# Designing a nanobody against a Runella LytR/AlgR family response regulator transcription factor

Target sequence: MNRFVSVFITEILYIRSDVNYCYVYLRDGRKFLIAKTLKEYNDQLDAFLFARIHKSYLVNLSAIESCNYAGYEIRLYNGICLPIARRKRKVFFQQYTQAFALLPRLAS

Starting nanobody, numbered sequentially along the chain: QVQLVESGGGLVQVGGSLRLSCVVSGSVSRLNFVGWYRQAPGKRREMVADIMLGRYIYYAGSVKGRFTISRDNAKKTSYLQMNNVKPEDTGVYYCRLLVGTSYWGQGTQVTVSS

Co-folded model of the target and the binder:
Amino acid sequence: MNRFVSVFITEILYIRSDVNYCYVYLRDGRKFLIAKTLKEYNDQLDAFLFARIHKSYLVNLSAIESCNYAGYEIRLYNGICLPIARRKRKVFFQQYTQAFALLPRLAS
Amino acid sequence: QVQLVESGGGLVQVGGSLRLSCVVSGSVSRLNFVGWYRQAPGKRREMVADIMLGRYIYYAGSVKGRFTISRDNAKKTSYLQMNNVKPEDTGVYYCRLLVGTSYWGQGTQVTVSS
Repeated sequence: MNRFVSVFITEILYIRSDVNYCYVYLRDGRKFLIAKTLKEYNDQLDAFLFARIHKSYLVNLSAIESCNYAGYEIRLYNGICLPIARRKRKVFFQQYTQAFALLPRLAS
Repeated sequence: QVQLVESGGGLVQVGGSLRLSCVVSGSVSRLNFVGWYRQAPGKRREMVADIMLGRYIYYAGSVKGRFTISRDNAKKTSYLQMNNVKPEDTGVYYCRLLVGTSYWGQGTQVTVSS
């Protein structure tokens, strides 16, 4: 009988696609290999919390320390740098900005 | 023109409590993505607690059950309540607000003495 480790979405730092599997990286350094596609995670996770920055990466927006748009990468809080795909840079920037633009909409 | 100012840091005895405040000024009325981070000498800055979308809360394992993050949108203030502090909690504590970009405070020093 297989057992699953349950994780809260708030604990997820980023998810990396590896062929037919995903590695789910947690903020505390733990890593899990899950037989789930990155599309399945992207469809299930809140677009205001997670962004698909690369064909291989889905990242927790609140974990982003800085964005180097010219260098096509982001830096996470734990020091990890992840690439932004050239084709996804504009969409990611719109999503990242839109995630925080809800603050003006919600604030008014 | 968003500015963050932390306060409430200082010297605290092991096992004691301390409450940090982060007052946000500028064109912000809701603190939907606000977090607290800390940096000990010679170490990388680490996330301590994080509020996401004004509702989801994360705590680092080392502080879970001892620290509580909160925010008051009316006062534009985030709080970090630190209870049962330990020597490893010593460091500079920063608040961070995500509003189209990251805004950081200048930090407040917390020193836990035995």

Every structure here, and every gain, loss or tie in binding, is computed rather than measured.

## 1. F33N

The F33N mutant binds better than the starting design: agree or disagree?

Prediction: Disagree; it binds worse. The binder's Phe33, in CDR1, rests against target Ser62 and Phe100. With a small, polar asparagine there, no reliable binding pose emerges, which suggests that this spot needs a nonpolar surface. The starting design stays.

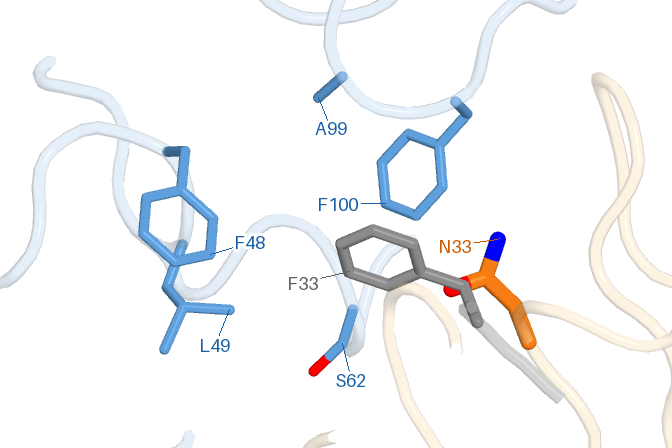
F33N near target Ser62 and Phe100, with the old side chain gray, the new one orange and target residues blue. Each close-up shows one of several predicted models, with close polar atoms joined by dashes; the text follows the consensus of the predictions, so the two can differ.

## 2. D50V/Y58F

What is your call on D50V/Y58F: keep, cut or indifferent?

Prediction: Cut; binding worsens sharply. In CDR2, Asp50 forms a salt bridge with target Arg27 and a hydrogen bond with Ser62, while Tyr58 lies against target Thr10, Glu11 and Arg27. The mutant cannot be placed with confidence. Losing the acid is a plausible cause, but the tyrosine's hydroxyl disappears at the same time.

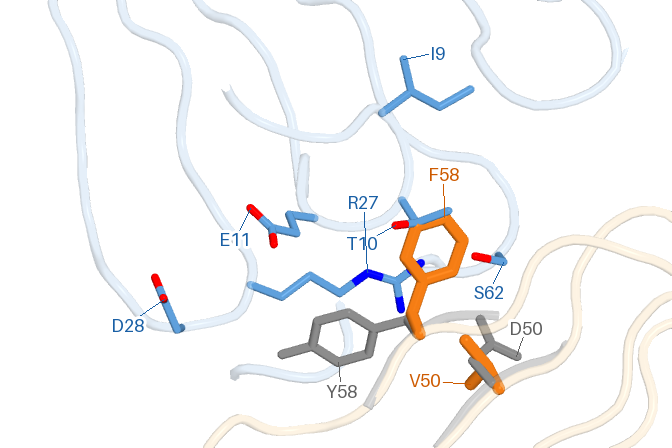
D50V/Y58F laid onto the earlier pose, near target Thr10, Glu11, Arg27 and Ser62.

## 3. G100P

Does binding survive G100P intact?

Prediction: Yes, and it improves. Gly100 in CDR3 only grazes target Tyr96 and Phe100. Proline sits against both aromatic rings, and its backbone hydrogen-bonds to Tyr96. It probably helps by adding nonpolar surface and stiffening the loop. This mutant becomes the best design so far.

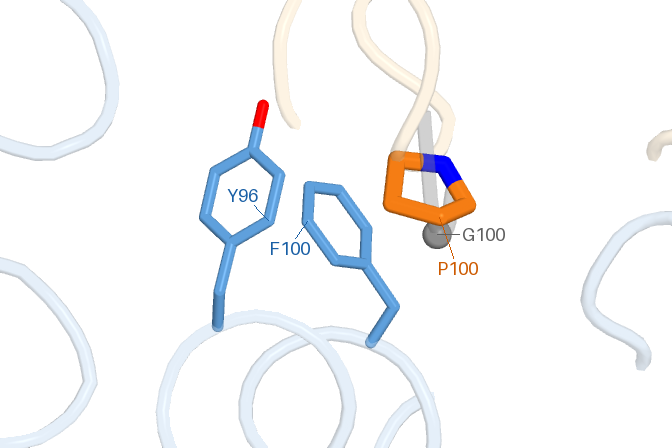
G100P beside target Tyr96 and Phe100.

## 4. P100F

P100F makes a better binder than the best design so far: agree or disagree?

Prediction: Disagree; it is about equal. Phenylalanine gives up proline's contacts and reaches target Phe93, Thr97 and Leu102 instead, while the binder's Tyr56 gains a hydrogen bond to target Asp46. The gains and losses seem to cancel, and proline stays.

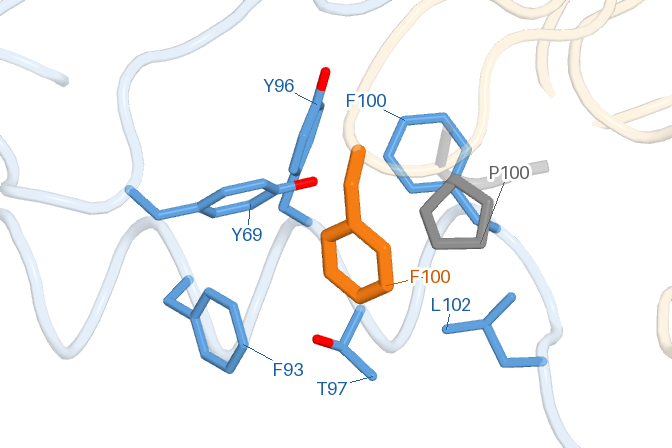
P100F among target Phe93, Tyr96, Thr97, Phe100 and Leu102.

## 5. S29L

Keep, cut or indifferent: where does S29L fall?

Prediction: Indifferent; binding is flat. Ser29 in CDR1 just brushes target Pro104, whereas leucine lies against Pro104 and Ala107. These sit near the end of the target chain, where extra packing may be worth little. Serine is retained.

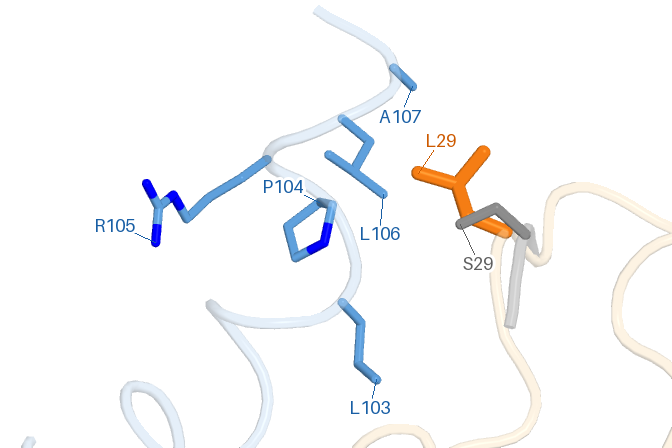
S29L beside target Pro104 and Ala107.

## 6. P100I

Does binding come through P100I intact?

Prediction: No, it weakens greatly. Proline's fit against target Tyr96 and Phe100 gives way to a complex with no dependable pose. Since phenylalanine is tolerated, size alone is an unlikely cause. Isoleucine branches next to the backbone and may suit this CDR3 position less than a ring does. Proline remains.

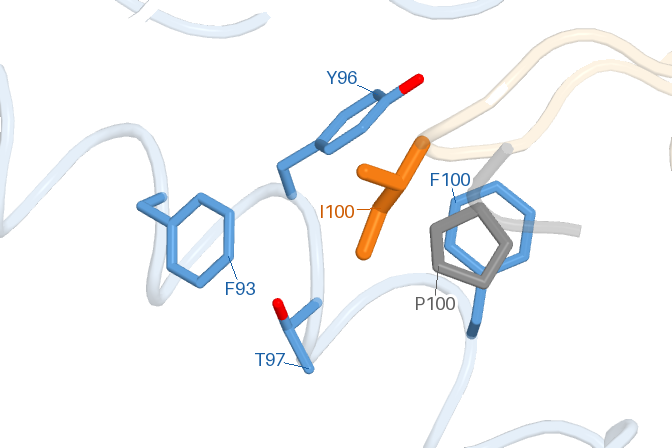
P100I laid onto the earlier pose, near target Tyr96 and Phe100.

## 7. M52E/S102K

Would you agree that M52E/S102K outbinds the best design so far?

Prediction: Disagree; it binds far worse. Met52 in CDR2 touches target Thr10, Leu49 and Ser62, and Ser102 in CDR3 hydrogen-bonds to the backbone of target Glu65. The mutant has no trustworthy pose and is dropped. A charge beside Leu49 may be costly, though either replacement could be responsible.

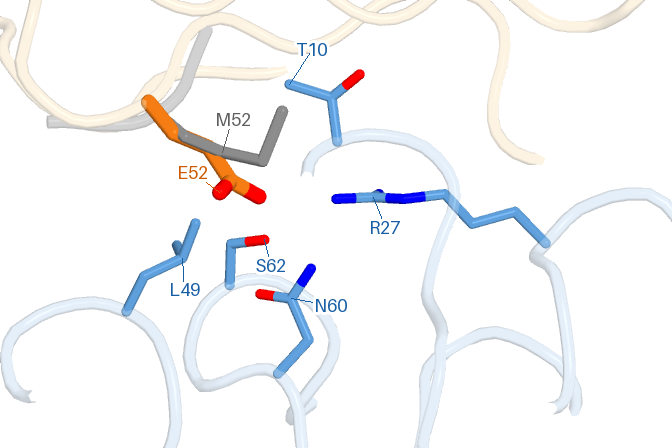
M52E laid onto the earlier pose, near target Thr10, Leu49 and Ser62.

## 8. L98R

What is the call on L98R: keep, cut or indifferent?

Prediction: Cut; binding worsens. Leu98 in CDR3 leans on target Phe100. Arginine keeps that contact, touches Ser62 and hydrogen-bonds to the target backbone at Leu61, Ser62 and Ile64. However, the binder's Arg45 loses its salt bridge to target Glu65, and its Arg96 loses a bond to the Ser62 backbone. The new arginine may be displacing useful interactions.

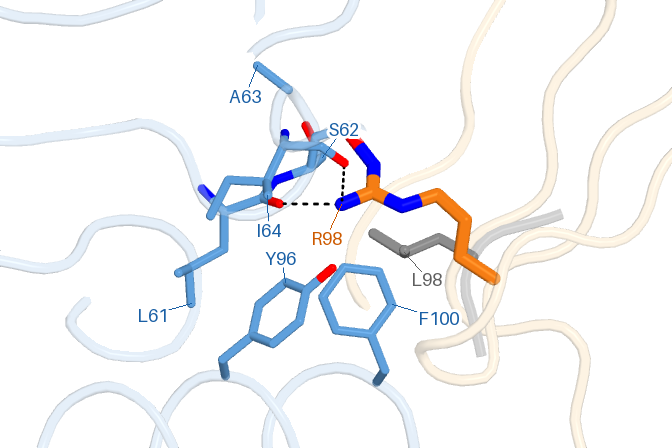
L98R near target Leu61, Ser62, Ile64 and Phe100.

## 9. R30S/L53E

Does binding survive R30S/L53E intact?

Prediction: No, it weakens greatly. Arg30 in CDR1 rests on target Pro104, and Leu53 in CDR2 on target Phe48. No convincing pose is found for the mutant, which is set aside. Glutamate would be a poor partner for a nonpolar ring, but this pair cannot separate the two effects.

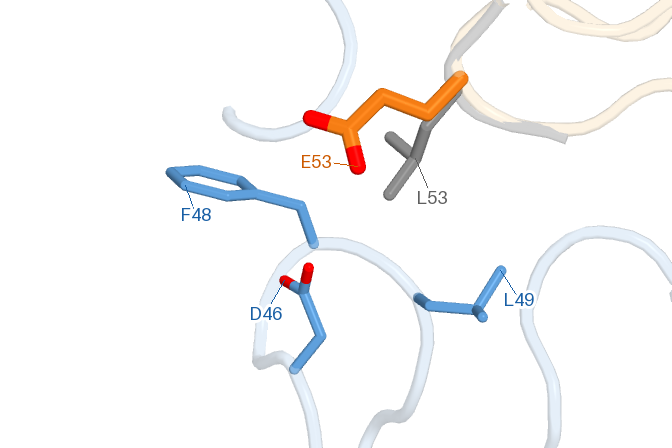
L53E laid onto the earlier pose, near target Asp46, Phe48 and Leu49.

## 10. R30G

R30G improves on the best design so far: agree or disagree?

Prediction: Disagree; it is about equal. Glycine loses arginine's contact with target Pro104 and finds no lasting substitute. The side chain seems dispensable at this stage, which points toward L53E as the likelier problem in the previous mutant. Arg30 stays.

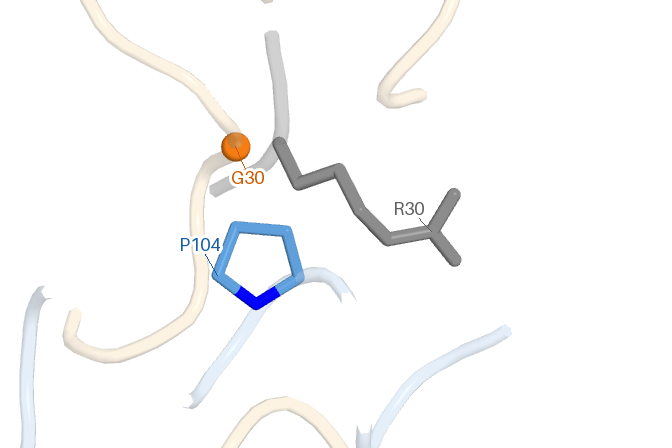
R30G beside target Pro104.

## 11. N32P

Would you keep N32P, cut it or be indifferent?

Prediction: Keep; binding improves. Asn32 in CDR1 touches target Leu103, and proline touches Phe100 as well. Nearby, the binder's Ser29 gains a backbone-to-backbone hydrogen bond with target Leu106, and its Arg30 bonds to the backbone of target Phe100 and Ala101. Proline may hold the loop in a shape that matches this stretch. This is now the best design so far.

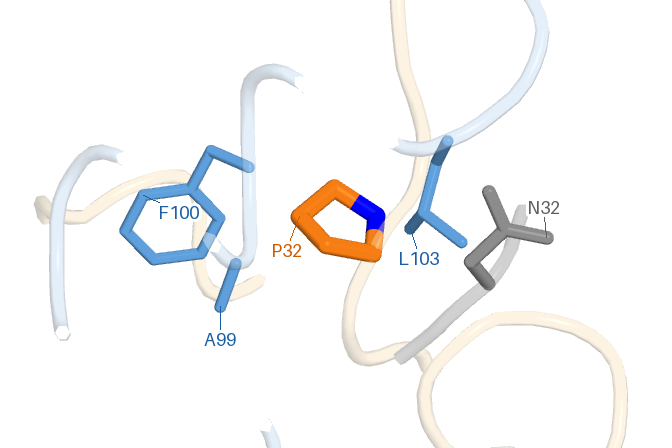
N32P near target Ala99, Phe100 and Leu103.

## 12. L31A/F33Y

Is binding still intact after L31A/F33Y?

Prediction: No, it weakens. In CDR1, alanine hardly reaches target Leu106, which Leu31 rests against. Tyr33 keeps target Ser62 but loses Phe33's contacts with Leu61 and Phe100. Although the binder's Met52 now meets target Phe100, its Arg30 and Asp50 both lose hydrogen bonds. Either replacement may contribute, and neither is kept.

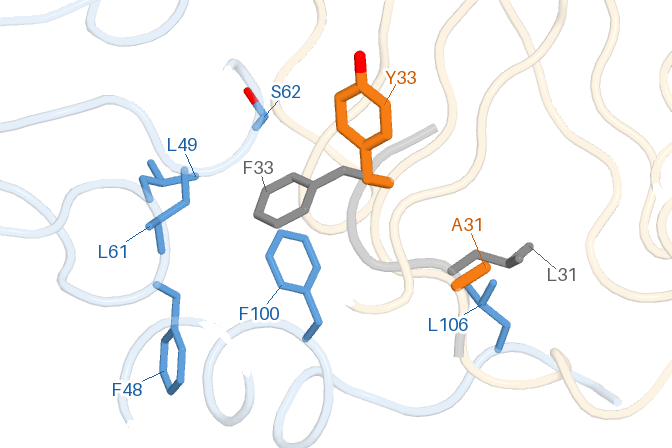
L31A/F33Y near target Leu61, Ser62, Phe100 and Leu106.

## 13. P100F

With Pro32 in place, P100F beats the best design so far: agree or disagree?

Prediction: Disagree; it is again about equal. The new ring contacts target Thr97 and Phe100 but gives up proline's packing and hydrogen bond with Tyr96. The binder's Leu98 gains contact with target Ile64, and its Ser102 a backbone bond with Glu65. This looks like another even trade, so proline stays.

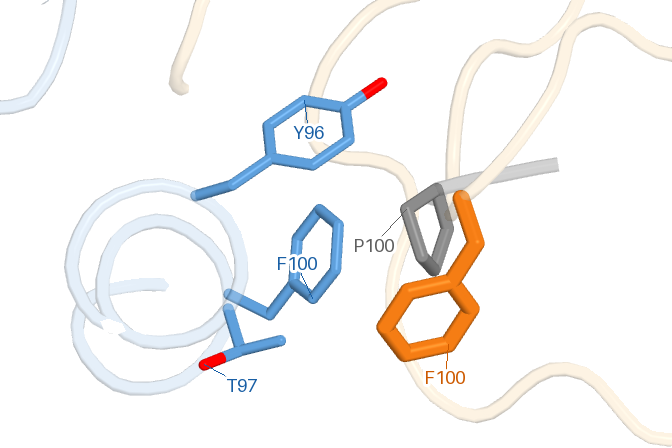
P100F beside target Tyr96, Thr97 and Phe100.

## 14. F33Y

What is your call on F33Y alone: keep, cut or indifferent?

Prediction: Cut; binding worsens. Tyrosine still touches target Ser62 and Phe100, but not Leu61. The binder's Met52 gains contact with target Phe100 and its Ile57 a backbone bond to Thr10, yet the bonds from Ser29 and Arg30 that arrived with Pro32 disappear. As with asparagine, a polar group seems unwelcome here, and the hydroxyl may push CDR1 out of position.

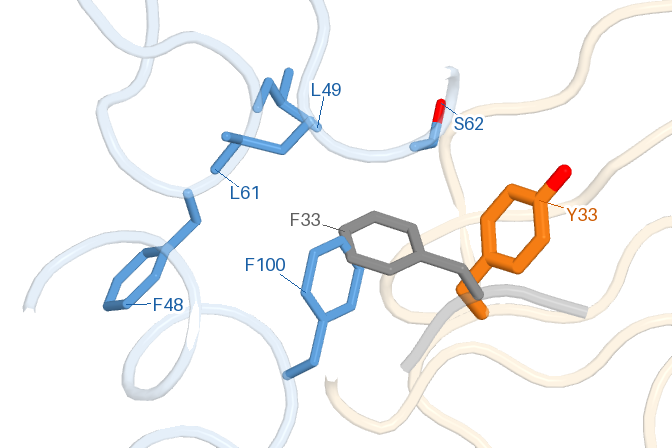
F33Y near target Leu61, Ser62 and Phe100.

## 15. M52W/L98K

Does binding survive M52W/L98K intact?

Prediction: Yes, and it improves. Where Met52 touches target Thr10, Leu49 and Ser62, tryptophan spreads across Leu61, Ser62, Ala99 and Phe100 and hydrogen-bonds to the Phe48 backbone. Lys98 keeps leucine's contact with target Phe100, leaves Ser62, and bonds to Tyr96 and the Ile64 backbone.

The binder's Ile57 also gains a backbone bond to target Thr10, while its Phe33 loses Leu61 and Phe100 and its Arg30 loses the bond to Phe100. Both new side chains combine nonpolar surface with a hydrogen-bond donor, which may suit this mixed patch. They are carried forward together, with their separate contributions unknown.

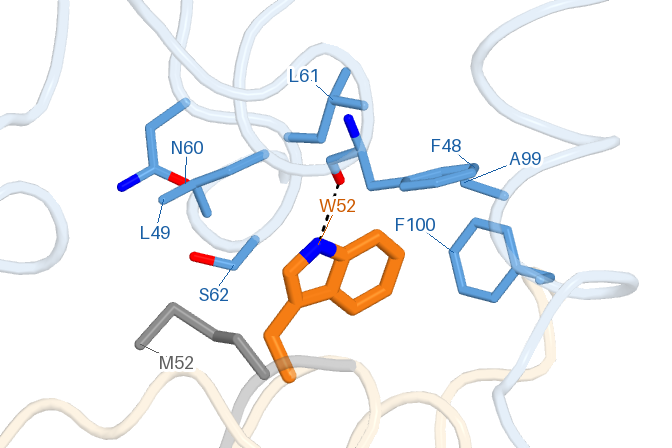
M52W among target Phe48, Leu61, Ser62, Ala99 and Phe100.

## 16. W52F/K98L

W52F/K98L is a better binder than the best design so far: agree or disagree?

Prediction: Disagree; it binds far worse. Phe52 touches target Leu49, Leu61, Ser62 and Phe100, but cannot bond to the Phe48 backbone. Leu98 retains target Phe100 without lysine's bonds to Ile64 and Tyr96. Much of the packing survives, so the missing hydrogen bonds are a plausible explanation, though neither position is tested alone. Trp52 and Lys98 stay.

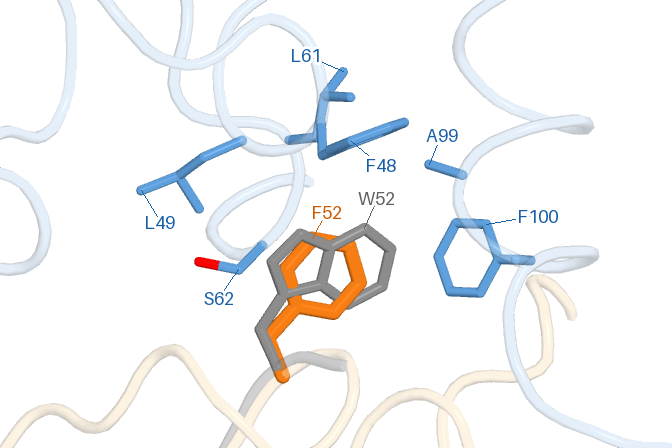
W52F among target Phe48, Leu49, Leu61, Ser62 and Phe100.

## 17. D50E/R96K

Keep, cut or indifferent: how do you call D50E/R96K?

Prediction: Keep; binding improves. Glu50 preserves the salt bridge to target Arg27 and reaches Ser62, restoring a hydrogen bond that Asp50 no longer makes. In CDR3, Arg96's bond to the backbone of target Glu65 becomes a salt bridge from Lys96.

The binder's Lys98 shifts its backbone bond from target Ile64 to Glu65, and Ser102 also bonds to Glu65, while Arg30 lets go of Ala101. Both charges are conserved, so the pair probably helps through better reach and geometry. It is carried forward.

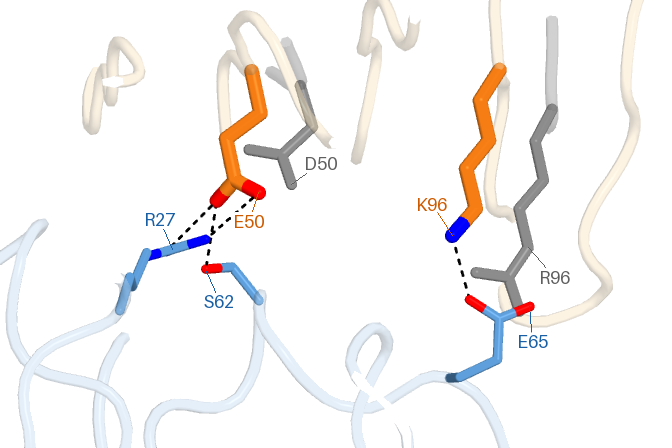
D50E/R96K near target Arg27, Ser62 and Glu65.

## 18. L31I

Does binding come through L31I intact?

Prediction: No, it weakens. Both side chains touch target Leu106, so the local contact does not explain the result. Farther away, the binder's Tyr56 loses packing with target Asp46, and its Lys98 with Glu65 and Phe100, despite regaining the Ile64 bond. Isoleucine's different branching may shift the whole binder. Leucine stays.

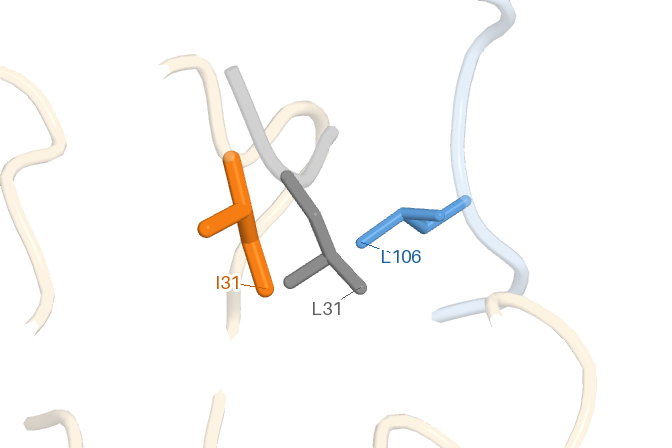
L31I beside target Leu106.

## The resulting design

The best design overall is mutant 17, which carries N32P/D50E/M52W/R96K/L98K/G100P and is predicted to bind far better than the starting nanobody.

Its sequence: QVQLVESGGGLVQVGGSLRLSCVVSGSVSRLPFVGWYRQAPGKRREMVAEIWLGRYIYYAGSVKGRFTISRDNAKKTSYLQMNNVKPEDTGVYYCKLKVPTSYWGQGTQVTVSS

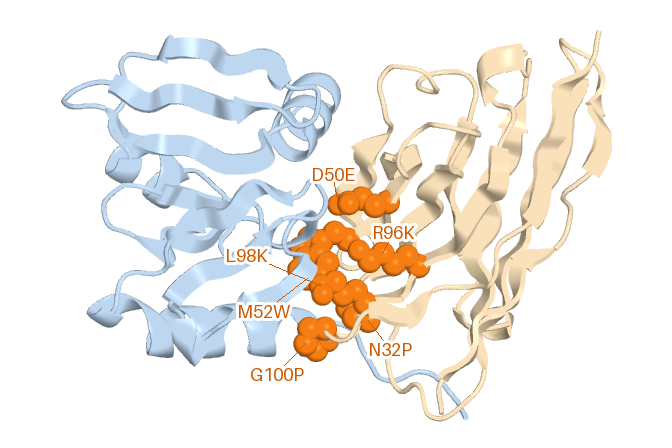
The whole final complex, with the target pale blue, the binder pale orange and side chains that differ from the start as orange spheres.

## What this target wants from a binder

The predictions favor close packing around target Phe100, supplied by the binder's Pro32, Trp52, Lys98 and Pro100. The two prolines each help when introduced alone. Tryptophan at 52 and lysine at 98 are favored as a pair, and both offer hydrogen bonds to the target backbone.

Around this center, the predictions favor matched charges, with binder Glu50 facing target Arg27 and binder Lys96 facing Glu65. Binder Leu31 and Leu53 cover target Leu106 and Phe48, while Tyr56 and Tyr58 lie along target Thr10.

They disfavor polar replacements for the binder's Phe33, isoleucine at 31 or 100, and arginine at 98. Acids at 52 or 53 and loss of the acid at 50 also look risky, although each is seen only alongside another replacement. Extra bulk at 29 or 100 brings no predicted gain, so a new contact is best judged together with those it displaces.